# Substitutions in a minibinder against an Actinomadura DUF7674 protein

The binder covers a mostly helical surface of a DUF7674 domain-containing protein from Actinomadura. At one end, a helix and the adjoining loop present aromatic side chains and a leucine among glutamates and arginines. At the other, a tyrosine and an isoleucine lie among further charged residues.

Target sequence: MQEIGDVDALKERLWHEFPEARAGIEELERREREFFLEYGEALFVGVYDYISEIFWWEVFEPALRRGDDGLIDRCARFVEVLLGSSSELIREAVDIRVVSHLERWPVVLGFAGPRLHAKLVP

Starting 80-residue binder: MSLEEAAELAERIHEEAEREAERGAEELRRHGRKPPRFYLYEQIYDQYDDFLYWVRRGDPSKIQRKVDDIVRNYRMAKRA

The predicted pose of the binder on its target:
């Protein structure tokens, strides 16, 4: 299992694993460029933005709402990778912005790897 | 800065960011786009929820990091 250790690795893995994420990733990159061109300062788009706005709101939550078990399985596996990250920031972000929502979706327990299962059933 | 001072500052910035994020959402609905400074206020709005999360867990270093994030974005929004 390849580890995700920073925002660049996170973005690359989202792009490759989830075609659904590509438009949102491009939009966040466009916001960074637009902000820089207009104000001469970088808009920081980081781990929290990619995990929350892209992964959770554009991929995982919609998969849960429509009952797409194949995509739910892939998303649960992705969460397992993120929970195993060496980056404290990545582990925090997935805990706060994804795992916190999954408590309301009991179907996820059937797809959860050991780290996610431990978070959902303490 | 003390934790109490940090919380008061974060709350004041949050109140402004909430109003500004609402203005940005209205711009998007009416005109199909919003000025880029509103992206910072939206980030602050979300960061305040993270701040409250860490306050409930009682983790001073993470509380301080979120306050620093909020302040950094606020300073940038005021310059932009």
């Amino acid at each position: 299992m390849q580890e995700i250790g920073d925002v660049d690795a996170l973005k690359e893995r989202l792009w490759h694993e989830f075609p659904e994420a590509r438009a949102g990733i491009e939009e966040l990159e466009r916001r960074e460029r637009e902000f820089f061109l207009e104000y001469g300062e970088a808009l920081f788009v980081g781990v929290y933005d990619y995990i929350s706005e892209i992964f959770w709101w554009e991929v995982f939550e919609p998969a849960l709402r429509r009952g797409d078990d194949g995509l739910i399985d892939r998303c649960a596996r992705f969460v397992e990778v993120l929970l195993g990250s060496s980056s404290e920031l990545i582990r925090e972000a997935v805990d706060i912005r994804v795992v916190s929502h999954l408590e309301r979706w009991p179907v996820v327990l059937g797809f959860a790897g050991p780290r996610l299962h431990a978070k959902l059933v303490p | 800065m003390s934790l109490e001072e940090a919380a008061e500052l974060a709350e004041r910035i949050h109140e402004e960011a909430e109003r500004e994020a609402e203005r940005g959402a209205e711009e998007l609905r009416r005109h199909g786009r919003k000025p880029p400074r509103f992206y910072l206020y939206e980030q602050i709005y979300d960061q305040y929820d993270d701040f409250l999360y860490w306050v409930r867990r009682g983790d001073p270093s993470k509380i301080q990091r979120k306050v620093d994030d909020i302040v950094r974005n606020y300073r940038m929004a005021k310059r932009a």

Every structure here is modeled, and every outcome is a prediction drawn from those models rather than a measurement. Each variant is compared with the parent, the best design so far, and its substitutions are kept only where stated. Residues belong to the binder unless marked as the target's.

## 1. L40F and K66V

L40, in helix 2, rests against target F35 and L43, while K66, in helix 3, lies against target Y48. The pair of substitutions is predicted to be strongly deleterious. No reliable binding pose emerges. Phenylalanine may crowd the leucine's site, or valine may be too short to reach target Y48.

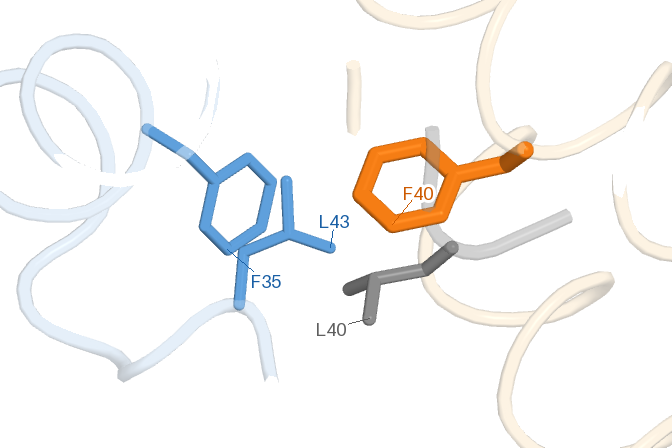
L40F beside target F35 and L43, with the old side chain in gray, the new one in orange and target residues in blue. Throughout, dashed lines are the polar contacts of just the one model drawn; the text follows the consensus of the predictions, so the two can differ.

## 2. P36S and A80E

P36, in helix 2, nestles among target E34, F35, E38 and Y39, and the terminal A80 touches target Y39. This variant is predicted to be neutral. S36 keeps contact with target F35 and hydrogen-bonds to target E38 through both backbone and side chain, while E80 only grazes target Y39. Binder Y39 loses its bond to target E34 and its contact with target L43, so gains and losses may cancel.

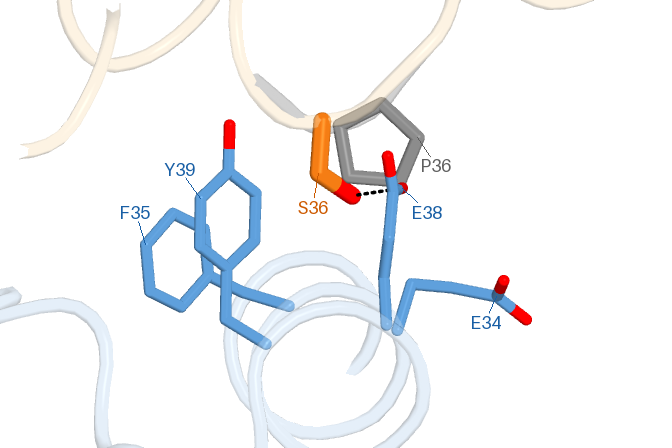
P36S among target E34, F35, E38 and Y39.

## 3. L28R

L28 sits in helix 1 and has no lasting contact with the target. Arginine here is predicted to be harmless, though it brings no gain. It also stays off the interface. Binder Y39 loses its hydrogen bond to target R30, a single loss that appears tolerable.

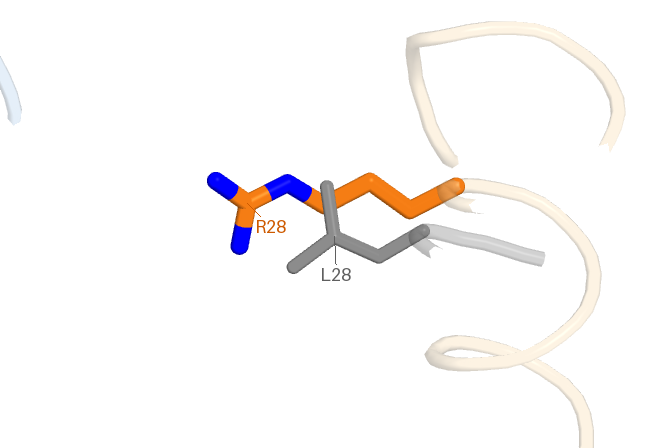
L28R, with no target residue near enough to draw.

## 4. R37Y and D46P

Both positions lie in helix 2, where R37 brushes target F35 and Y39, and D46 brushes target R97. The variant comes out ahead in the prediction and becomes the parent.

Y37 lies against target Y39 and makes a backbone hydrogen bond to it, while P46 presses on target R97. E42 gains a salt bridge to target R31, and K66 loses contact with target Y48. Firmer packing at two marginal sites may explain the gain, but neither substitution can be credited alone.

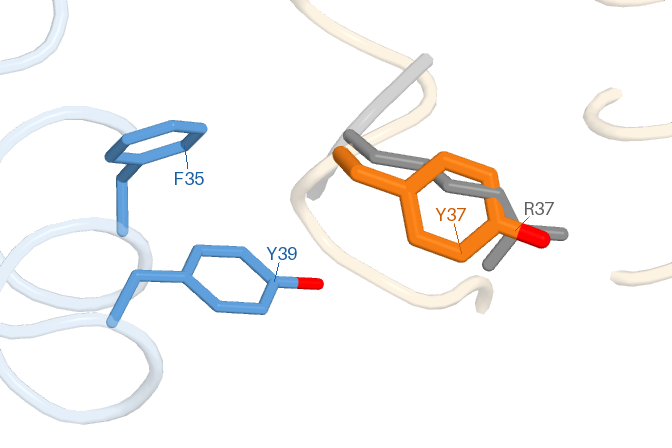
R37Y beside target F35 and Y39.

## 5. Y39V and L40Y

Binder Y39, in helix 2, hydrogen-bonds to target R30 and E34 and leans on target R31 and L43. Its neighbor L40 contacts target F35 and L43. In the prediction, this variant falls far behind and cannot be placed reliably on the target. Valine lacks tyrosine's reach and hydroxyl group, and tyrosine may be too large for position 40, as the earlier phenylalanine may be.

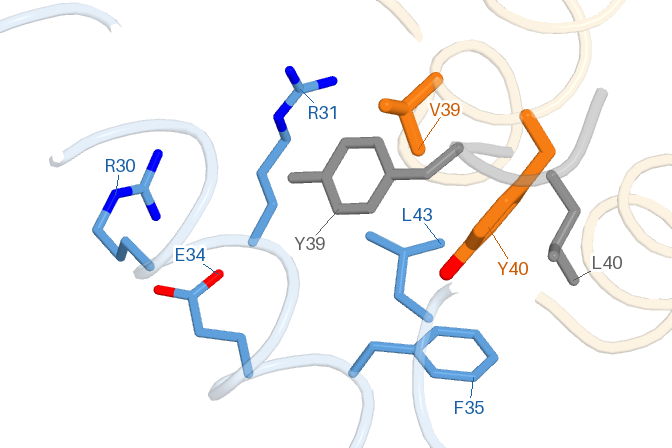
Y39V and L40Y with target R30, R31, E34, F35 and L43.

## 6. Y37F and P46S

Y37 meets target Y39 through packing and a backbone hydrogen bond, and P46 rests on target R97. Together the substitutions are predicted to be harmful. F37 preserves both interactions, whereas S46 only skims target E53 and R97. Lost proline packing is therefore the likelier cause, although the two changes are not separated.

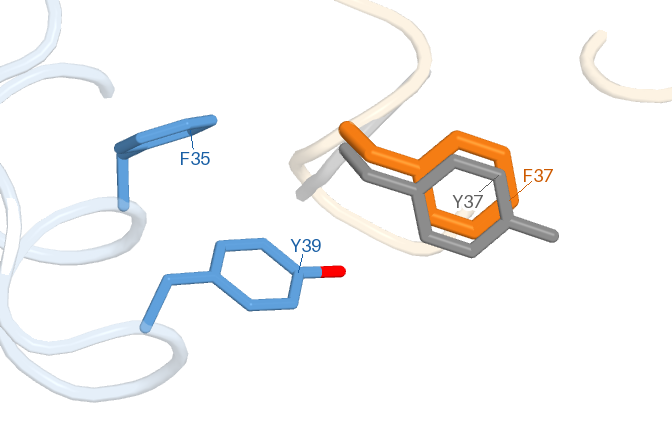
Y37F beside target F35 and Y39.

## 7. M76R and A80H

M76, in helix 3, touches target F35, and A80 touches target Y39. The combination is predicted to be beneficial, and both substitutions pass into the parent.

R76 forms a salt bridge with target E41, hydrogen-bonds to the backbone of target A42 and lies against target F44. H80 keeps the contact with target Y39 and adds a hydrogen bond to target E41, while K62 stops packing against target E92. The new hydrogen-bond donors probably suit this target loop, with its carboxylate and accessible backbone.

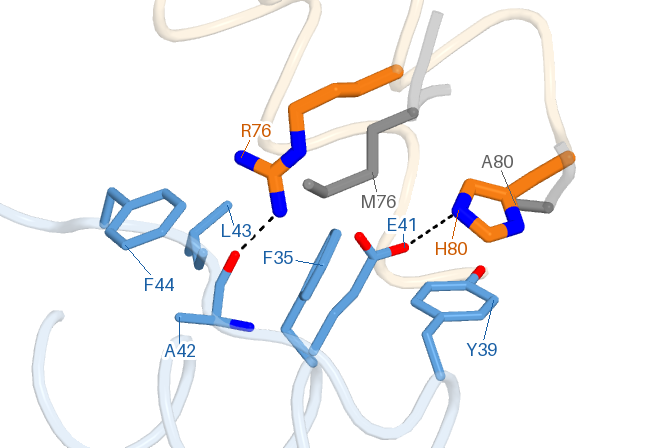
M76R and A80H with target F35, Y39, E41, A42, L43 and F44.

## 8. K34E and D50P

The loop residue K34 lightly contacts target E34, and D50, in helix 2, forms a salt bridge with target R97. The changes are predicted to be very harmful, leaving no dependable pose. Proline removes the charge pairing and may distort the helix, while the new glutamate may repel target E34.

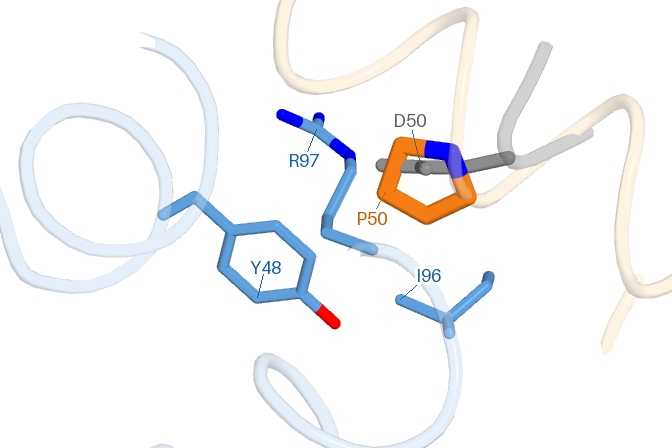
D50P overlaid on the parent's pose, with target Y48, I96 and R97.

## 9. Q43L and D50L

In the parent, Q43 of helix 2 grazes target L43, F44, V45 and D49, and D50 pairs with target R97. The double leucine variant comes out far behind in the prediction, and its placement is uncertain. Removing D50 is common to this variant and the previous one, which suggests that its salt bridge matters, though each carries a second substitution.

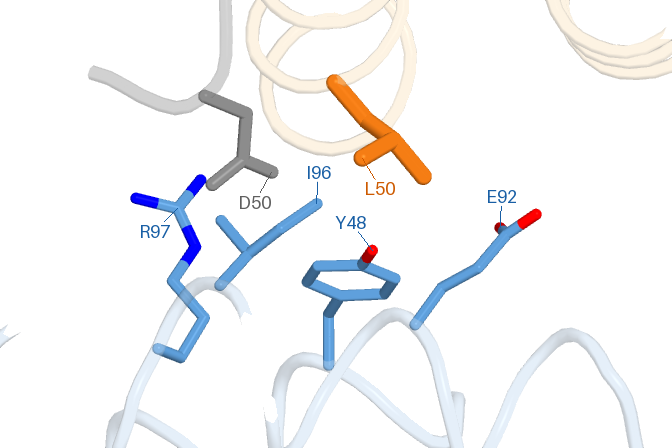
D50L with target Y48, E92, I96 and R97.

## 10. Q47F and W54F

Along helix 2, Q47 just reaches target R97, and W54 lies across target E92 and I96. Two phenylalanines here are predicted to be strongly deleterious, and no trustworthy complex results. The smaller ring at 54 may cover too little surface, or the ring at 47 may fit poorly beside the charged target R97.

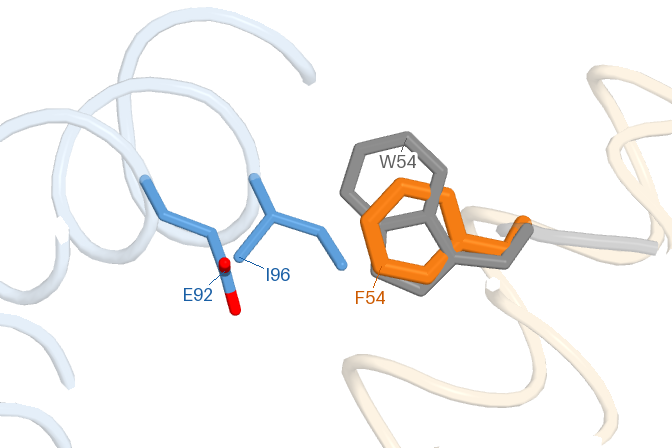
W54F overlaid on the parent's pose, with target E92 and I96.

## 11. P36D and R79L

P36 contacts target E34, F35, E38 and Y39, while R79, in helix 3, forms a salt bridge with target E41. The prediction puts this variant far behind, without a well-defined binding mode. Aspartate would bring negative charge close to two target glutamates, and leucine cannot keep the salt bridge. Either could account for the decline.

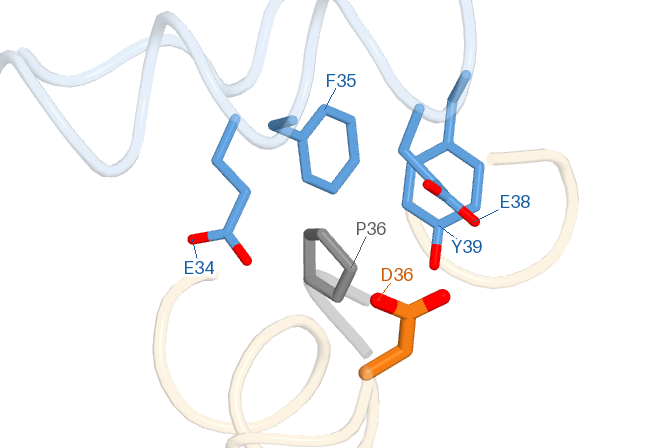
P36D overlaid on the parent's pose, with target E34, F35, E38 and Y39.

## 12. F51M and D59N

Neither F51, in helix 2, nor D59, in the following loop, touches the target consistently. The substitutions are predicted to be helpful, and both are carried forward. M51 and N59 likewise make no sustained contact, so the interface does not explain the gain. An effect on the binder's own fold is possible.

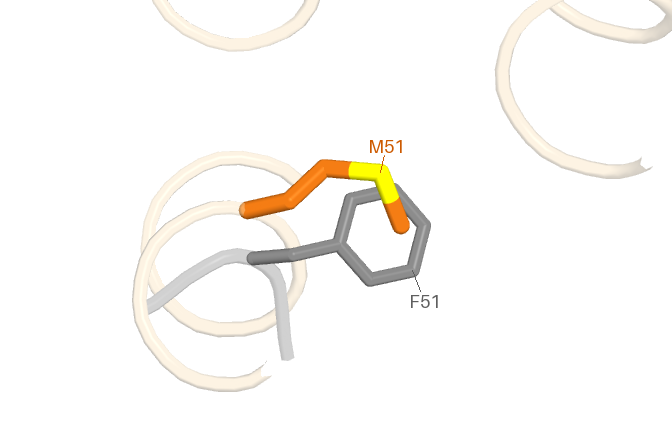
F51M, with no target residue within drawing range.

## 13. Y45I

Y45 lies in helix 2 without a stable partner on the target. Isoleucine is predicted to be beneficial and joins the parent. The gain belongs to this substitution alone, but contacts do not account for it, since I45 has no such partner either. It may alter how the binder's helices fit together.

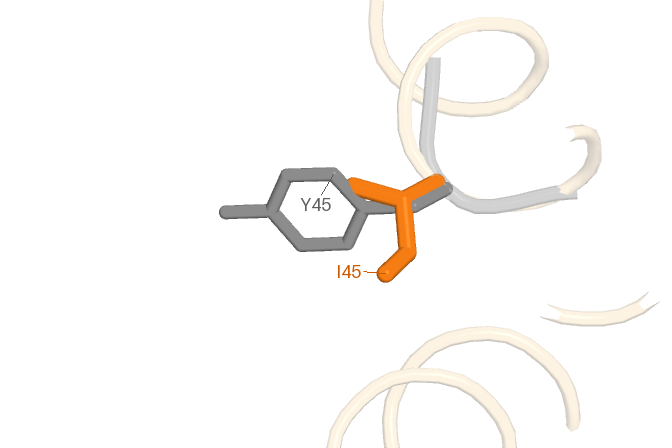
Y45I, with no target residue close enough to show.

## 14. P36I

P36 sits against target E34, F35, E38 and Y39. Replacing it with isoleucine is predicted to be highly deleterious. I36 touches target R31, E34, F35 and Y39, but its neighbors suffer: Y37 loses its backbone bond to target Y39, and binder Y39 loses its bonds to target R30 and E34. The branched side chain may push this end of the helix out of position.

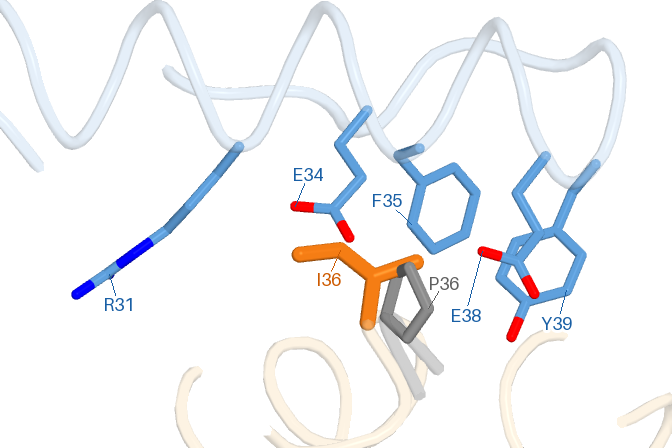
P36I among target R31, E34, F35, E38 and Y39.

## 15. Y39Q and W54R

Binder Y39 engages target R30, R31, E34 and L43, while W54 covers target E92 and I96. The variant comes out behind in the prediction. The binder adopts a different pose, in which neither new residue holds a lasting contact. The two aromatic rings may thus help anchor opposite ends of helix 2.

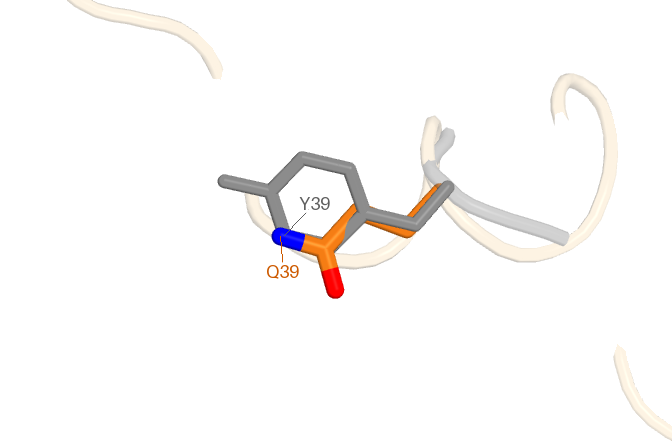
Y39Q with the parent overlaid on the variant's pose and no target residue near enough to draw.

## 16. E42W and K66M

E42, in helix 2, pairs with target R31, and in the current parent K66 again lies against target Y48. These substitutions are predicted to be harmful. W42 rests on target R31 without a salt bridge, M66 makes no steady contact, and binder Y39 gains packing against target E34. The added packing apparently fails to offset the lost charge pair and lysine contact.

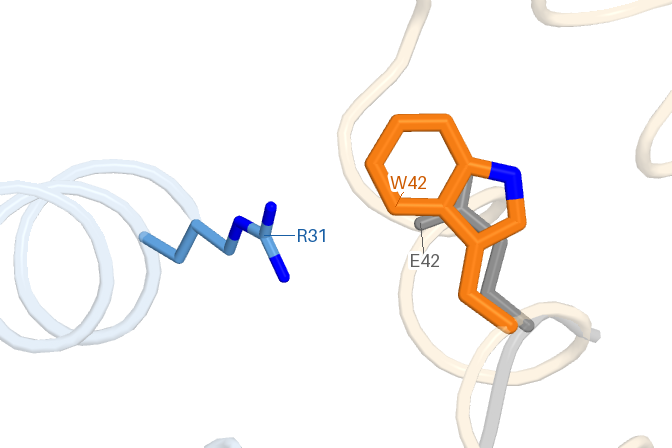
E42W beside target R31.

## 17. P36L

Leucine replaces the proline that fits among target E34, F35, E38 and Y39. The change is predicted to be severely harmful. L36 touches the same residues, yet binder Y39 loses its bonds to target R30 and E34, and E42 loses its salt bridge to target R31. As with isoleucine, bulk probably displaces neighboring residues, which fits the tolerance of the small serine in variant 2.

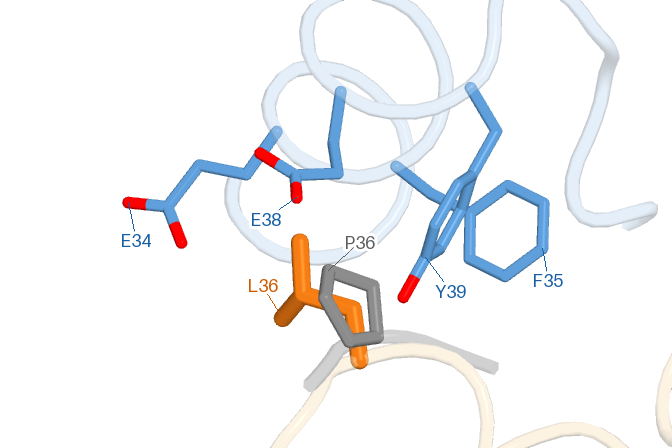
P36L among target E34, F35, E38 and Y39.

## 18. Y37H and Y39V

Y37 lies against target Y39 and bonds to it through the backbone, while binder Y39 bonds to target R30 and E34 and contacts target R31 and L43. This variant finishes far behind in the prediction. H37 retains its predecessor's interactions and adds a hydrogen bond to target Y39. V39 offers only packing against target F35 and L43, and E42 loses its salt bridge. The missing polar interactions point to Y39V as the likelier cause.

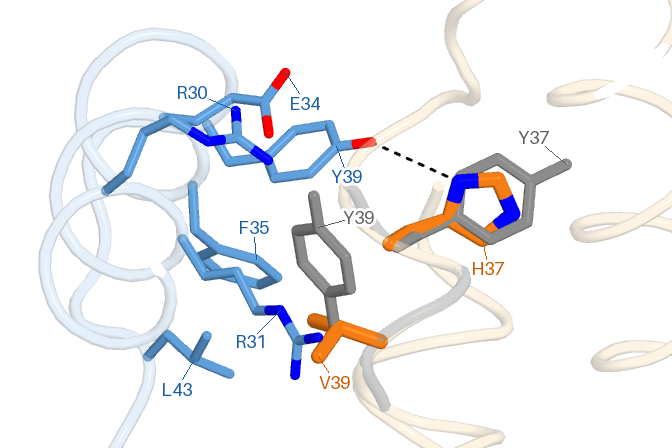
Y37H and Y39V with target R30, R31, E34, F35, Y39 and L43.

## The final design and what the predictions favor

Variant 13 is the best design overall and comes out far ahead of the start in the prediction. It carries R37Y, Y45I, D46P, F51M, D59N, M76R and A80H, and its interface is modeled with confidence.

Final sequence: MSLEEAAELAERIHEEAEREAERGAEELRRHGRKPPYFYLYEQIIPQYDDMLYWVRRGNPSKIQRKVDDIVRNYRRAKRH

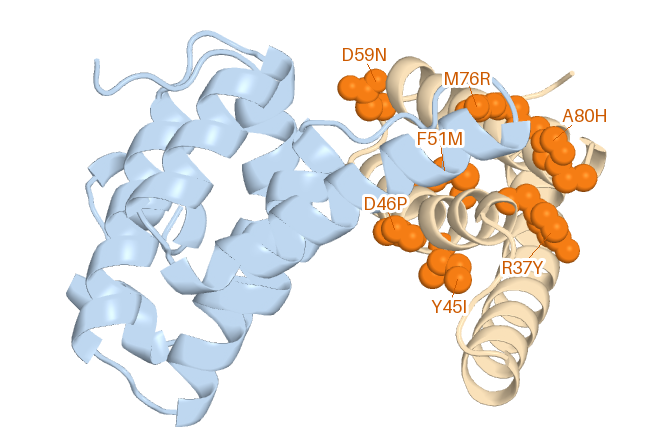
The final complex, with the target in pale blue, the binder in pale orange and side chains that differ from the start as orange spheres.

The predictions favor a close fit between the start of helix 2 and the patch around target F35, Y39 and L43: a compact residue such as proline at 36, an aromatic ring at 37 and leucine at 40. Beside them, tyrosine at 39 bonds to target R30 and E34, and glutamate at 42 pairs with target R31. Further along, P46 and the acidic D50 engage target R97, and the large rings of Y53 and W54 cover target I96.

On helix 3, the models favor basic side chains: K62 for target E88 and E92, K66 against target Y48, and R76 and R79 for target E41. Away from the interface they prefer I45 and the M51 and N59 pair, for reasons the contacts do not reveal.

The clearest thing to avoid is a bulky aliphatic residue at 36. From paired substitutions, and so with less certainty, the predictions also disfavor negative charge at 36, aromatic rings at 40, and replacing binder Y39, E42, P46, D50 or W54.